The target is a thioredoxin-like fold domain-containing protein from a marine sediment metagenome.

Target sequence: MKPNKVSITIISIPDCPPCDKLKIIIDDLLANNKFLKKYVTEVSIKRFSKKHNEFPVFQIYNNETGNLVYEVIGCYGQATVFWKLIKWIMPNGK

Starting nanobody, numbered sequentially along the chain: QVQLQESGGGLVQAGESLRLSCAASGGSISSYTMGWFRQAPGKEREFVASIDSSGSSTYAMDFVKGRFTISRDNSKNTLYLQMNSLKPEDTAVYYCAATDLYGKVITEKRYDYWGQGTQVTVSS

Here is the predicted structure of the unmutated complex.
């Protein structure tokens, strides 16, 4: 099965240190992993969401379908972010 | 809600230049990332170039790099695509699009507002 290309969106607000930290974690992962850099085609920021009252929100979208496939609130460590990206780039059935 | 309308397409000979415009109405584009996409007959729509809300950061695909320049004039609520050294393979319907996402946004499904497209035909 061919790996999926995905997009990352961080939903943030002004003056949000955990939002900044999550962005740094993601940028560092992509800078240091050529496989992730190939399959994570973009990292974008959304500056407001009516659906959310806690930030950051970490989202993964499937590029082919346009669907949101993963969403979590908060700033998690690099290993957790890495594992979630691999899961949605390389889905084996589920 | 912003509405987008492309113009400036037409028939040109290979090697010539063409400037596309995308006029926005019903809202300002000043807070949007703007992009150009194109769709050749029988092919999927593909990303061409994008420009951030301020106009200071642009990104263009390698197949048009050096030939196409994306720009915007927020005071005129208009997006542009200057297309130089046109080739027959540039023949397509060109679409402008907008998203409220920040950064490099190249995936078409991440753009919320779309124009109807303008035909560009490049003869050899």
């Amino acid at each position: 099965m061919k790996p999926n290309k995905v997009s990352i969106t961080i939903i943030s607000i002004p003056d949000c240190p955990p939002c900044d930290k999550l962005k740094i974690i993601i940028d560092d992962l992509l800078a240091n992993n050529k496989f992730l850099k190939k399959y994570v085609t973009e990292v974008s920021i959304k500056r407001f969401s009516k659906k959310h009252n806690e930030f950051p929100v970490f989202q993964i979208y499937n590029n082919e379908t346009g669907n949101l496939v993963y969403e979590v609130i908060g700033c998690y460590g690099q290993a957790t972010v890495f594992w979630k990206l691999i899961k949605w780039i390389m889905p084996n059935g589920k | 809600q912003v509405q987008l309308q492309e113009s400036g397409g037409g028939l040109v000979q290979a090697g010539e230049s063409l400037r596309l415009s995308c006029a926005a109405s019903g809202g300002s584009i000043s807070s949007y990332t703007m992009g150009w996409f194109r769709q050749a007959p029988g092919k999927e729509r593909e990303f061409v170039a994008s420009i951030d809300s301020s106009g200071s950061s642009t990104y263009a695909m390698d197949f048009v790099k050096g030939r196409f320049t994306i720009s915007r004039d927020n005071s005129k609520n208009t997006l542009y695509l200057q297309m130089n050294s046109l080739k027959p393979e540039d023949t397509a319907v060109y679409y402008c699009a907008a998203t409220d996402l920040y950064g490099k946004v190249i995936t078409e499904k991440r753009y919320d507002y779309w124009g109807q497209g303008t035909q560009v035909t490049v003869s050899s």

None of these binders has been made or tested, and all structures and binding effects are computed predictions.

## Round 1: L101Y and K104V

Is the nanobody predicted to bind the target better with L101Y and K104V?

No, far worse. Both positions are in the binder's CDR3 loop, where L101 rests against S44 and K46 on a target strand and K104 only grazes the target's E42 and V43. With a bulkier ring at 101 and no charge at 104, the variant cannot be placed reliably on the target. Either replacement could be responsible, and the starting design remains the incumbent.

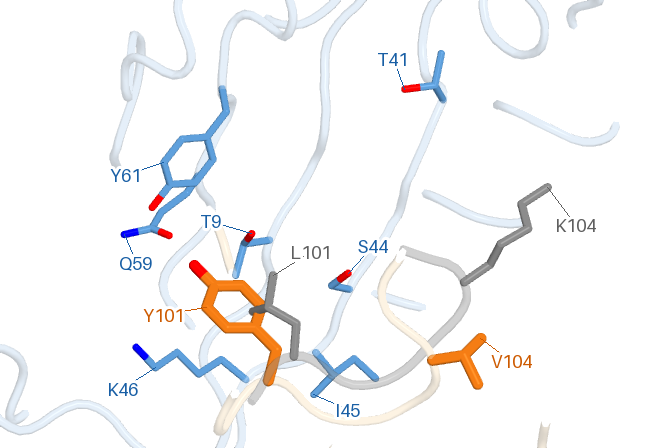
L101Y and K104V near target residues T41, S44, I45 and K46, with old side chains in gray, new ones in orange and the target's residues in blue. Here and below, any dashes link polar atoms that lie close in one sampled model; a bond that most other predictions lack is treated as absent in the text.

## Round 2: I106F

Is I106F an upgrade in predicted binding?

No, it is a large downgrade. In CDR3, I106 hydrogen-bonds through its backbone to the target's E42, and F106 does the same. The binder's R110 even gains a salt bridge to E42. These contacts do not explain the loss, though the ring may suit the loop's shape less well than isoleucine does. The incumbent stays.

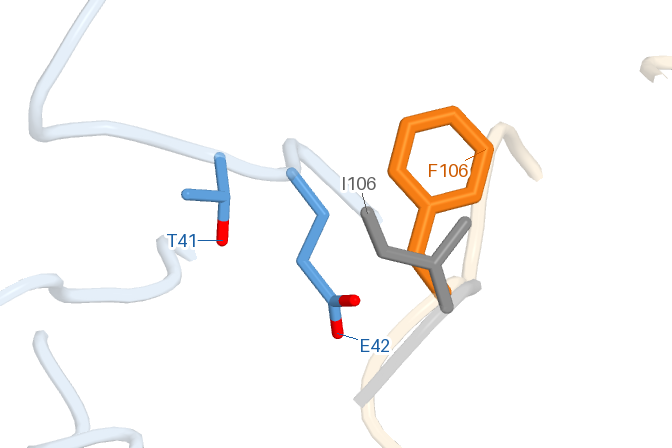
I106F beside the target's T41 and E42.

## Round 3: Y102A

How does Y102A affect predicted binding?

Unfavourably: binding is expected to suffer, so the incumbent holds. Y102, in CDR3, forms a backbone-to-backbone hydrogen bond with the target's I45 and lays its side chain against I45 and R47. Alanine keeps the bond but is too short for the packing, which probably accounts for the loss. The binder's R110 again picks up a salt bridge to the target's E42, without making up the difference.

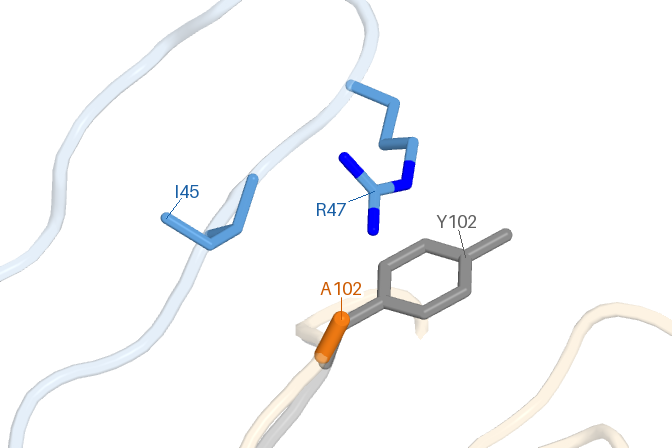
Y102A with target residues I45 and R47.

## Round 4: I106V and K109V

Would the nanobody be expected to bind better or worse after I106V and K109V?

Much worse. In the incumbent's CDR3, the backbone of I106 bonds to the target's E42, while K109 lies along the target loop at E64, T65 and G66. Valine shortens both side chains and leaves 109 without a polar group. No dependable binding arrangement emerges, and the two effects cannot be separated. Neither replacement is kept.

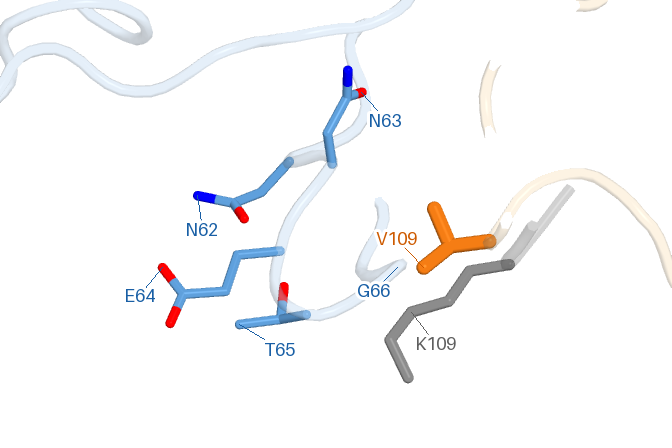
K109V at the target segment from N62 to G66.

## Round 5: V105M and K109T

If the variant with V105M and K109T were built, would it beat the incumbent at binding?

Most likely, yes, according to the prediction. V105, in CDR3, only brushes the target's E42 and S44, whereas the longer M105 packs against E42 and adds a backbone hydrogen bond to it. K109 lies along the target's E64 to G66, whereas T109 hydrogen-bonds to the backbone of N63 and sits against N63 and G66.

A flexible side chain that reaches the strand and a short polar one that engages the loop are both plausible gains, but the credit belongs to the pair. This variant becomes the incumbent.

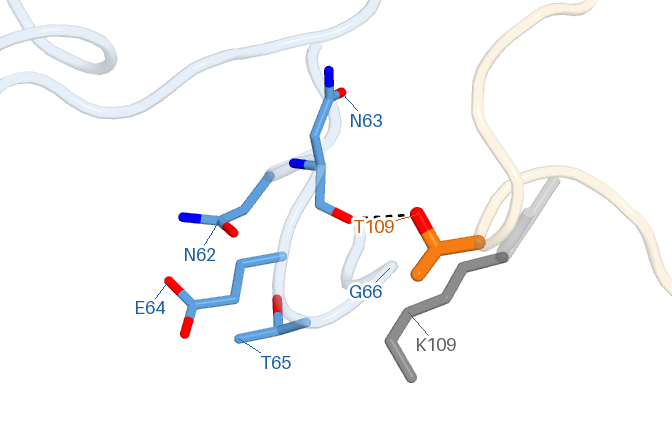
K109T alongside target residues N62, N63, E64, T65 and G66.

## Round 6: I106Y and R110I

Going by predicted binding, would I regret ordering I106Y with R110I?

Probably, because modelled binding gets far worse. The incumbent's I106 makes its backbone bond to the target's E42. R110, also in CDR3, hydrogen-bonds to the target's T9 and leans on S7 and Y61. Isoleucine lacks arginine's reach and polar tip, and tyrosine puts a ring at 106, as in round 2. Either could explain why the variant finds no convincing fit, and both are dropped.

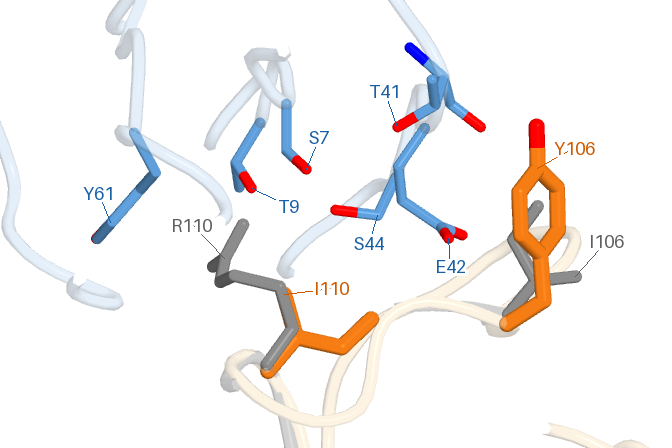
R110I and I106Y, laid onto the earlier design's pose, near the target's S7, T9, E42 and Y61.

## Round 7: D100W and R110V

Does the modelled nanobody bind better with D100W and R110V?

No, far worse. D100, in CDR3, forms a salt bridge with the target's K46, while R110 bonds to the target's T9 and contacts S7 and Y61. Neither the tryptophan nor the valine side chain can reproduce the polar interaction it replaces, and the complex is left too uncertain to read. The losses may compound, but their shares are unknown. The incumbent is unchanged.

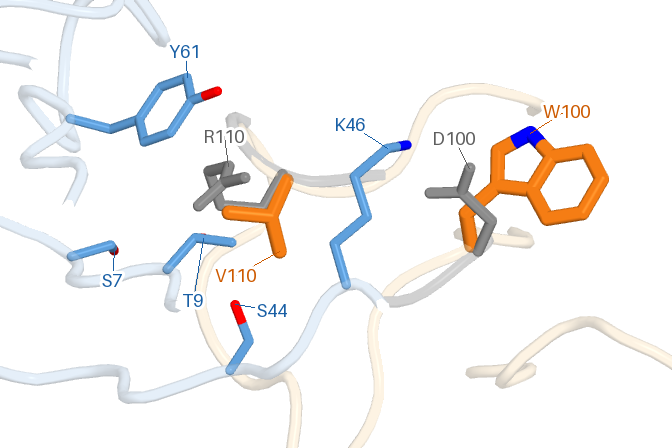
R110V and D100W, overlaid on the earlier design's pose, with the target's S7, T9, K46 and Y61.

## Round 8: Y102I

Does Y102I count as a predicted upgrade?

Yes, it is an upgrade. Like tyrosine, I102 bonds backbone to backbone with the target's I45 and packs against I45 and R47, so the contacts alone do not explain the gain. Isoleucine favours an extended backbone and may sit more neatly along this strand. Taken with alanine's result, this suggests that 102 needs enough nonpolar bulk to reach its neighbours but does not need a ring. Y102I joins V105M and K109T in the new incumbent.

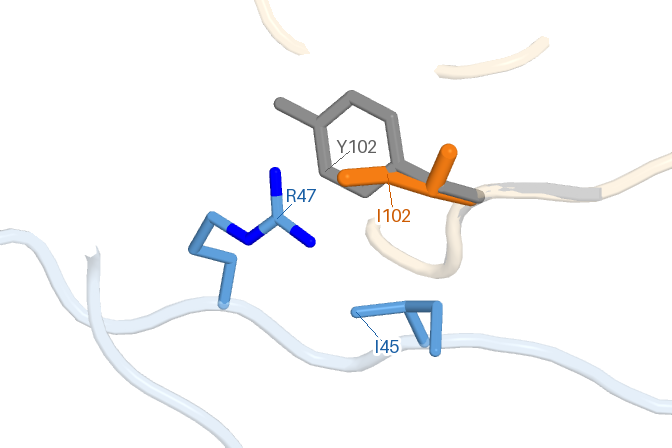
Y102I next to the target's I45 and R47.

## Round 9: T109H

What is the expected effect of T109H on binding?

It is unfavourable, with weaker predicted binding. T109 bonds to the backbone of the target's N63 and nestles against N63 and G66. Histidine bonds to the backbones of N63 and E64 and shifts its packing to E64, T65 and G66, much where lysine lay. The binder's M105 also gains contact with the target's S44. The added contacts bring no overall benefit, perhaps because the smaller threonine fits closer to N63. The incumbent keeps T109.

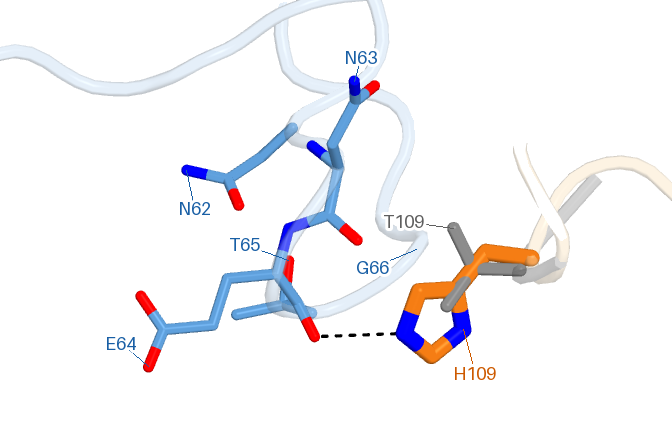
T109H against the target's N62 to G66.

## Round 10: L101D

After L101D, is binding predicted to be better or worse?

Considerably worse. The incumbent's L101 packs against the target's K46. An acid might seem a natural partner for lysine, yet the aspartate variant has no trustworthy placement on the target. Leucine probably covers the nonpolar stem of K46, a job that a short, charged side chain does poorly. The incumbent stands.

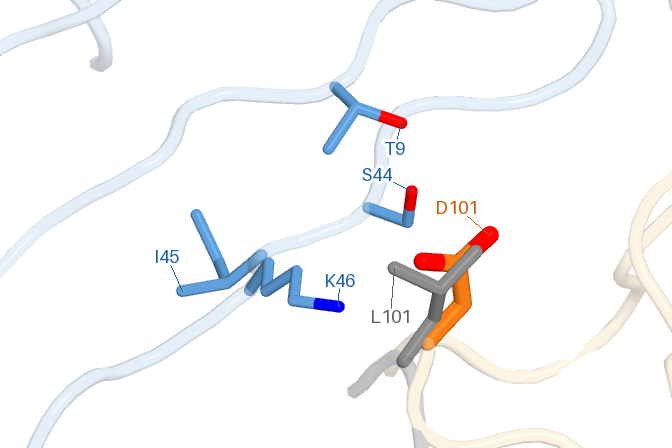
L101D, superimposed on the earlier design's pose, near target residues T9, S44, I45 and K46.

## Round 11: L101E

Would an L101E variant, if made, outdo the incumbent at binding?

Probably not, as it is predicted to fall far short. Glutamate reaches farther than aspartate, but it too gives up leucine's nonpolar contact with the target's K46, and no credible complex results. Extra length does not rescue an acid here, which suggests that the charge is unwelcome, especially beside the binder's own D100. L101 is retained.

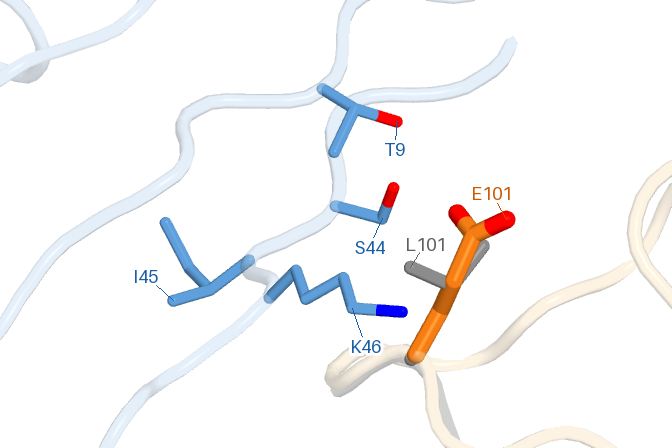
L101E, set onto the earlier design's pose, with the target's T9, S44, I45 and K46.

## Round 12: R110N

Is R110N a replacement I would regret, as far as predicted binding goes?

Very likely, since computed binding drops sharply. R110 stretches across the target's strands to touch S7 and Y61 and hydrogen-bond to T9. Asparagine can also form hydrogen bonds, but it is shorter and uncharged, and the variant's position on the target becomes uncertain. Polarity alone seems insufficient, so arginine's length, its charge or both probably matter. The incumbent carries on.

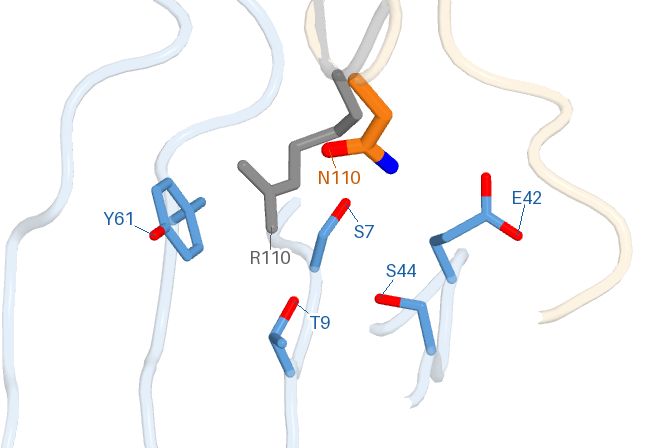
R110N, laid onto the earlier design's pose, facing the target's S7, T9, E42 and Y61.

## Round 13: D100I

Does D100I give better predicted binding?

No, it is far worse. Isoleucine still touches the target's K46, but it trades D100's salt bridge for simple packing. The lysine loses its charged partner, and nonpolar contact appears to be a poor substitute. The incumbent keeps its aspartate.

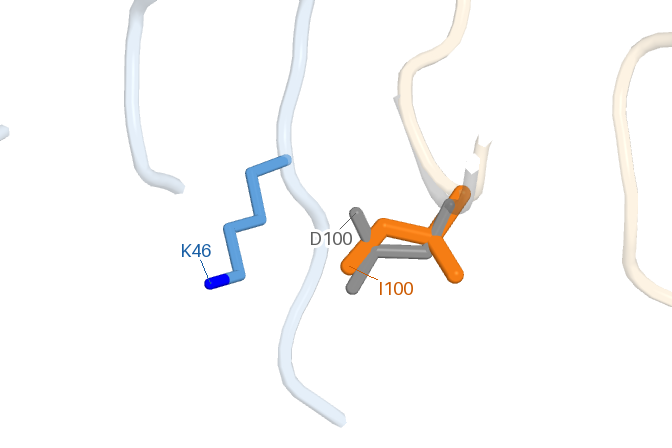
D100I beside the target's K46.

## Round 14: L101F and M105Y

Are L101F and M105Y together an upgrade in the prediction?

No, they are a steep downgrade. The incumbent's L101 rests on the target's K46, and M105 packs against the target's E42 while bonding to it through the backbone. With rigid rings at both positions, the model cannot settle on how the proteins meet. Crowding is a reasonable guess, though it cannot be pinned on either replacement. Both are set aside.

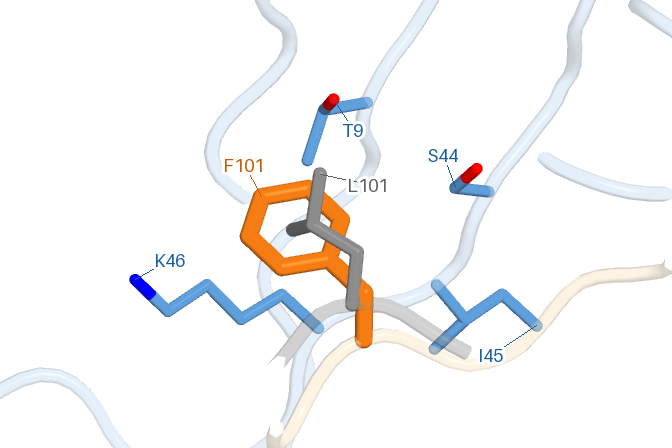
L101F near the target's T9, S44, I45 and K46.

## Round 15: K104G

How is binding expected to respond to K104G?

Very unfavourably, with a large predicted loss. Lysine and glycine at 104 each make only glancing contact with the target's E42, and the contacts that change lie elsewhere. The binder's M105 loses its backbone bond to E42, and its T109 no longer packs against the target's N63. Glycine may loosen CDR3 enough to unsettle these neighbours, and losing a positive charge near E42 could also matter. The incumbent is retained.

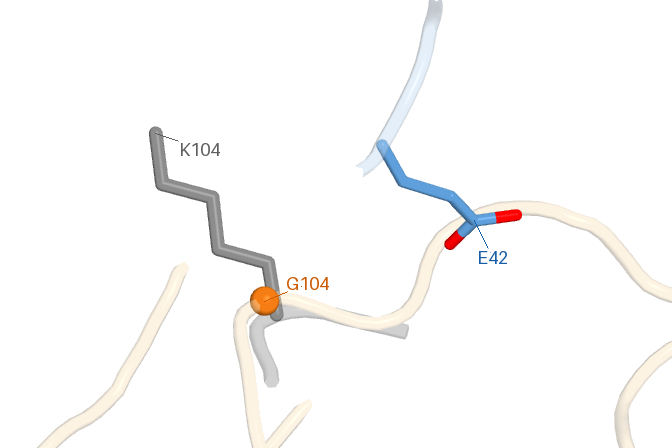
K104G with target residue E42.

## Round 16: L101W

Should binding be better or worse with L101W?

Far worse, by the prediction. Tryptophan is largely nonpolar, like the leucine that rests on the target's K46, but it is much bigger, and the variant yields no reliable bound structure. Together with the acids and the paired replacements that put tyrosine or phenylalanine here, this suggests that 101 needs both a nonpolar surface and a modest size. The incumbent holds.

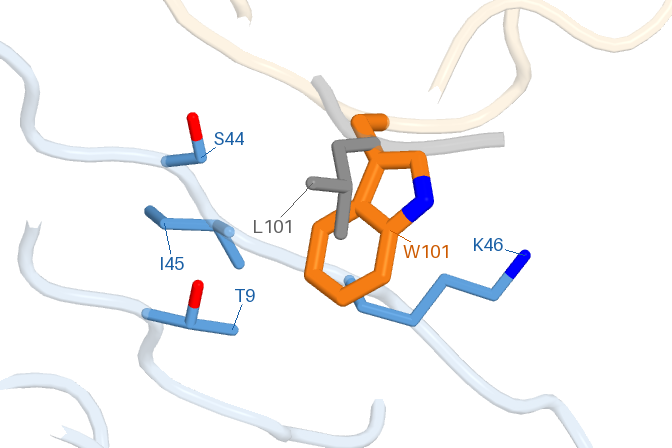
L101W among target residues T9, S44, I45 and K46.

## Round 17: D100R and R110I

Assuming it were built, would the variant with D100R and R110I bind better than the incumbent?

Probably not, for the prediction puts it far behind. Arginine at 100 replaces the salt bridge partner of the target's K46 with a like charge. Isoleucine at 110 removes the side chain that bonds to the target's T9 and contacts S7 and Y61. No clear binding mode is found, and repulsion, lost contacts or both could be the cause. Neither replacement is carried forward.

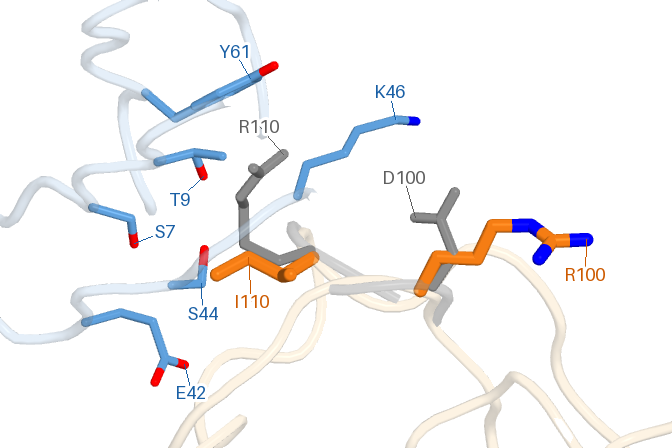
R110I and D100R, overlaid on the earlier design's pose, near the target's S7, T9, K46 and Y61.

## Round 18: D100L

Judging by expected binding, would I be sorry to have ordered D100L?

Probably, because predicted binding gets worse. The salt bridge from D100 to the target's K46 disappears, and leucine merely skims the target's I45. The setback is smaller than with isoleucine, for reasons the contacts do not reveal, but both results point to the value of an acid opposite K46. The incumbent stays.

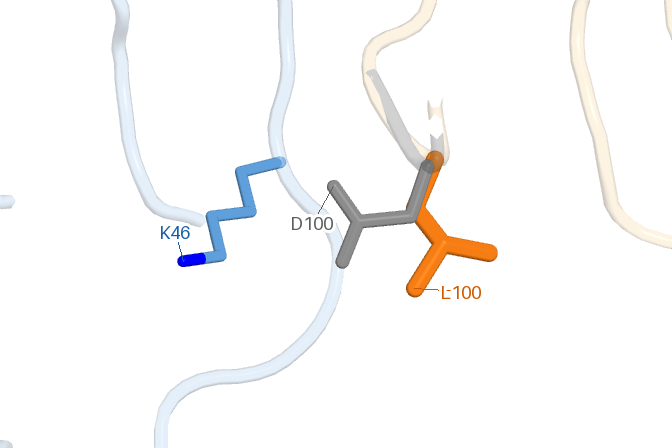
D100L near the target's K46.

## What the predictions favour

The best design overall is the incumbent from round 8, carrying Y102I, V105M and K109T. It is predicted to bind better than the starting nanobody, and its interface is modelled with confidence.

Final sequence: QVQLQESGGGLVQAGESLRLSCAASGGSISSYTMGWFRQAPGKEREFVASIDSSGSSTYAMDFVKGRFTISRDNSKNTLYLQMNSLKPEDTAVYYCAATDLIGKMITETRYDYWGQGTQVTVSS

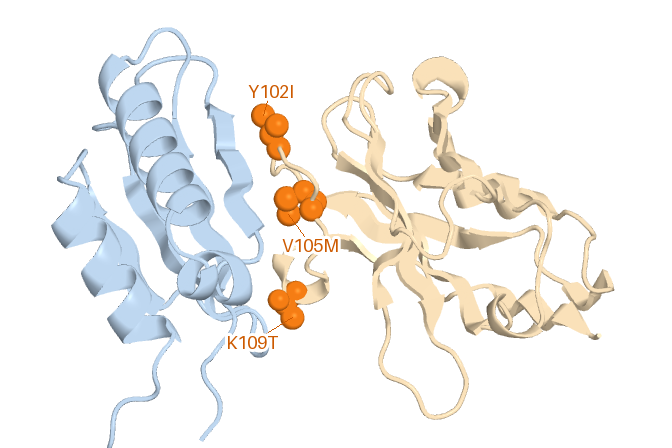
The whole final complex, with the target in pale blue, the binder in pale orange and the side chains that differ from the start as orange spheres.

CDR3 carries the interface. Along the target strand from E42 to R47, the predictions favour an acid at binder position 100 to pair with K46, and leucine at 101 to pack against that lysine. At 102 they favour a medium-sized nonpolar side chain, with isoleucine the best of those tried, resting on the target's I45 and R47 while the backbone bonds to I45.

The target's E42 receives backbone hydrogen bonds from the binder's M105, I106 and T107. T107, which is never varied, also bonds to it through the side chain and touches the target's N63. Flexible methionine at 105 and small, polar threonine at 109, against the target's N63 loop, are favoured as a pair. Position 110 appears to need arginine's long, charged side chain to reach the target's S7, T9 and Y61.

The predictions argue against removing the acid at 100, placing an acid or a bulky ring at 101, trimming 102 to alanine, putting a ring at 106, enlarging T109 to histidine or shortening R110. They also favour keeping K104 over glycine, since a residue with little direct contact may still support its neighbours' hold on the target.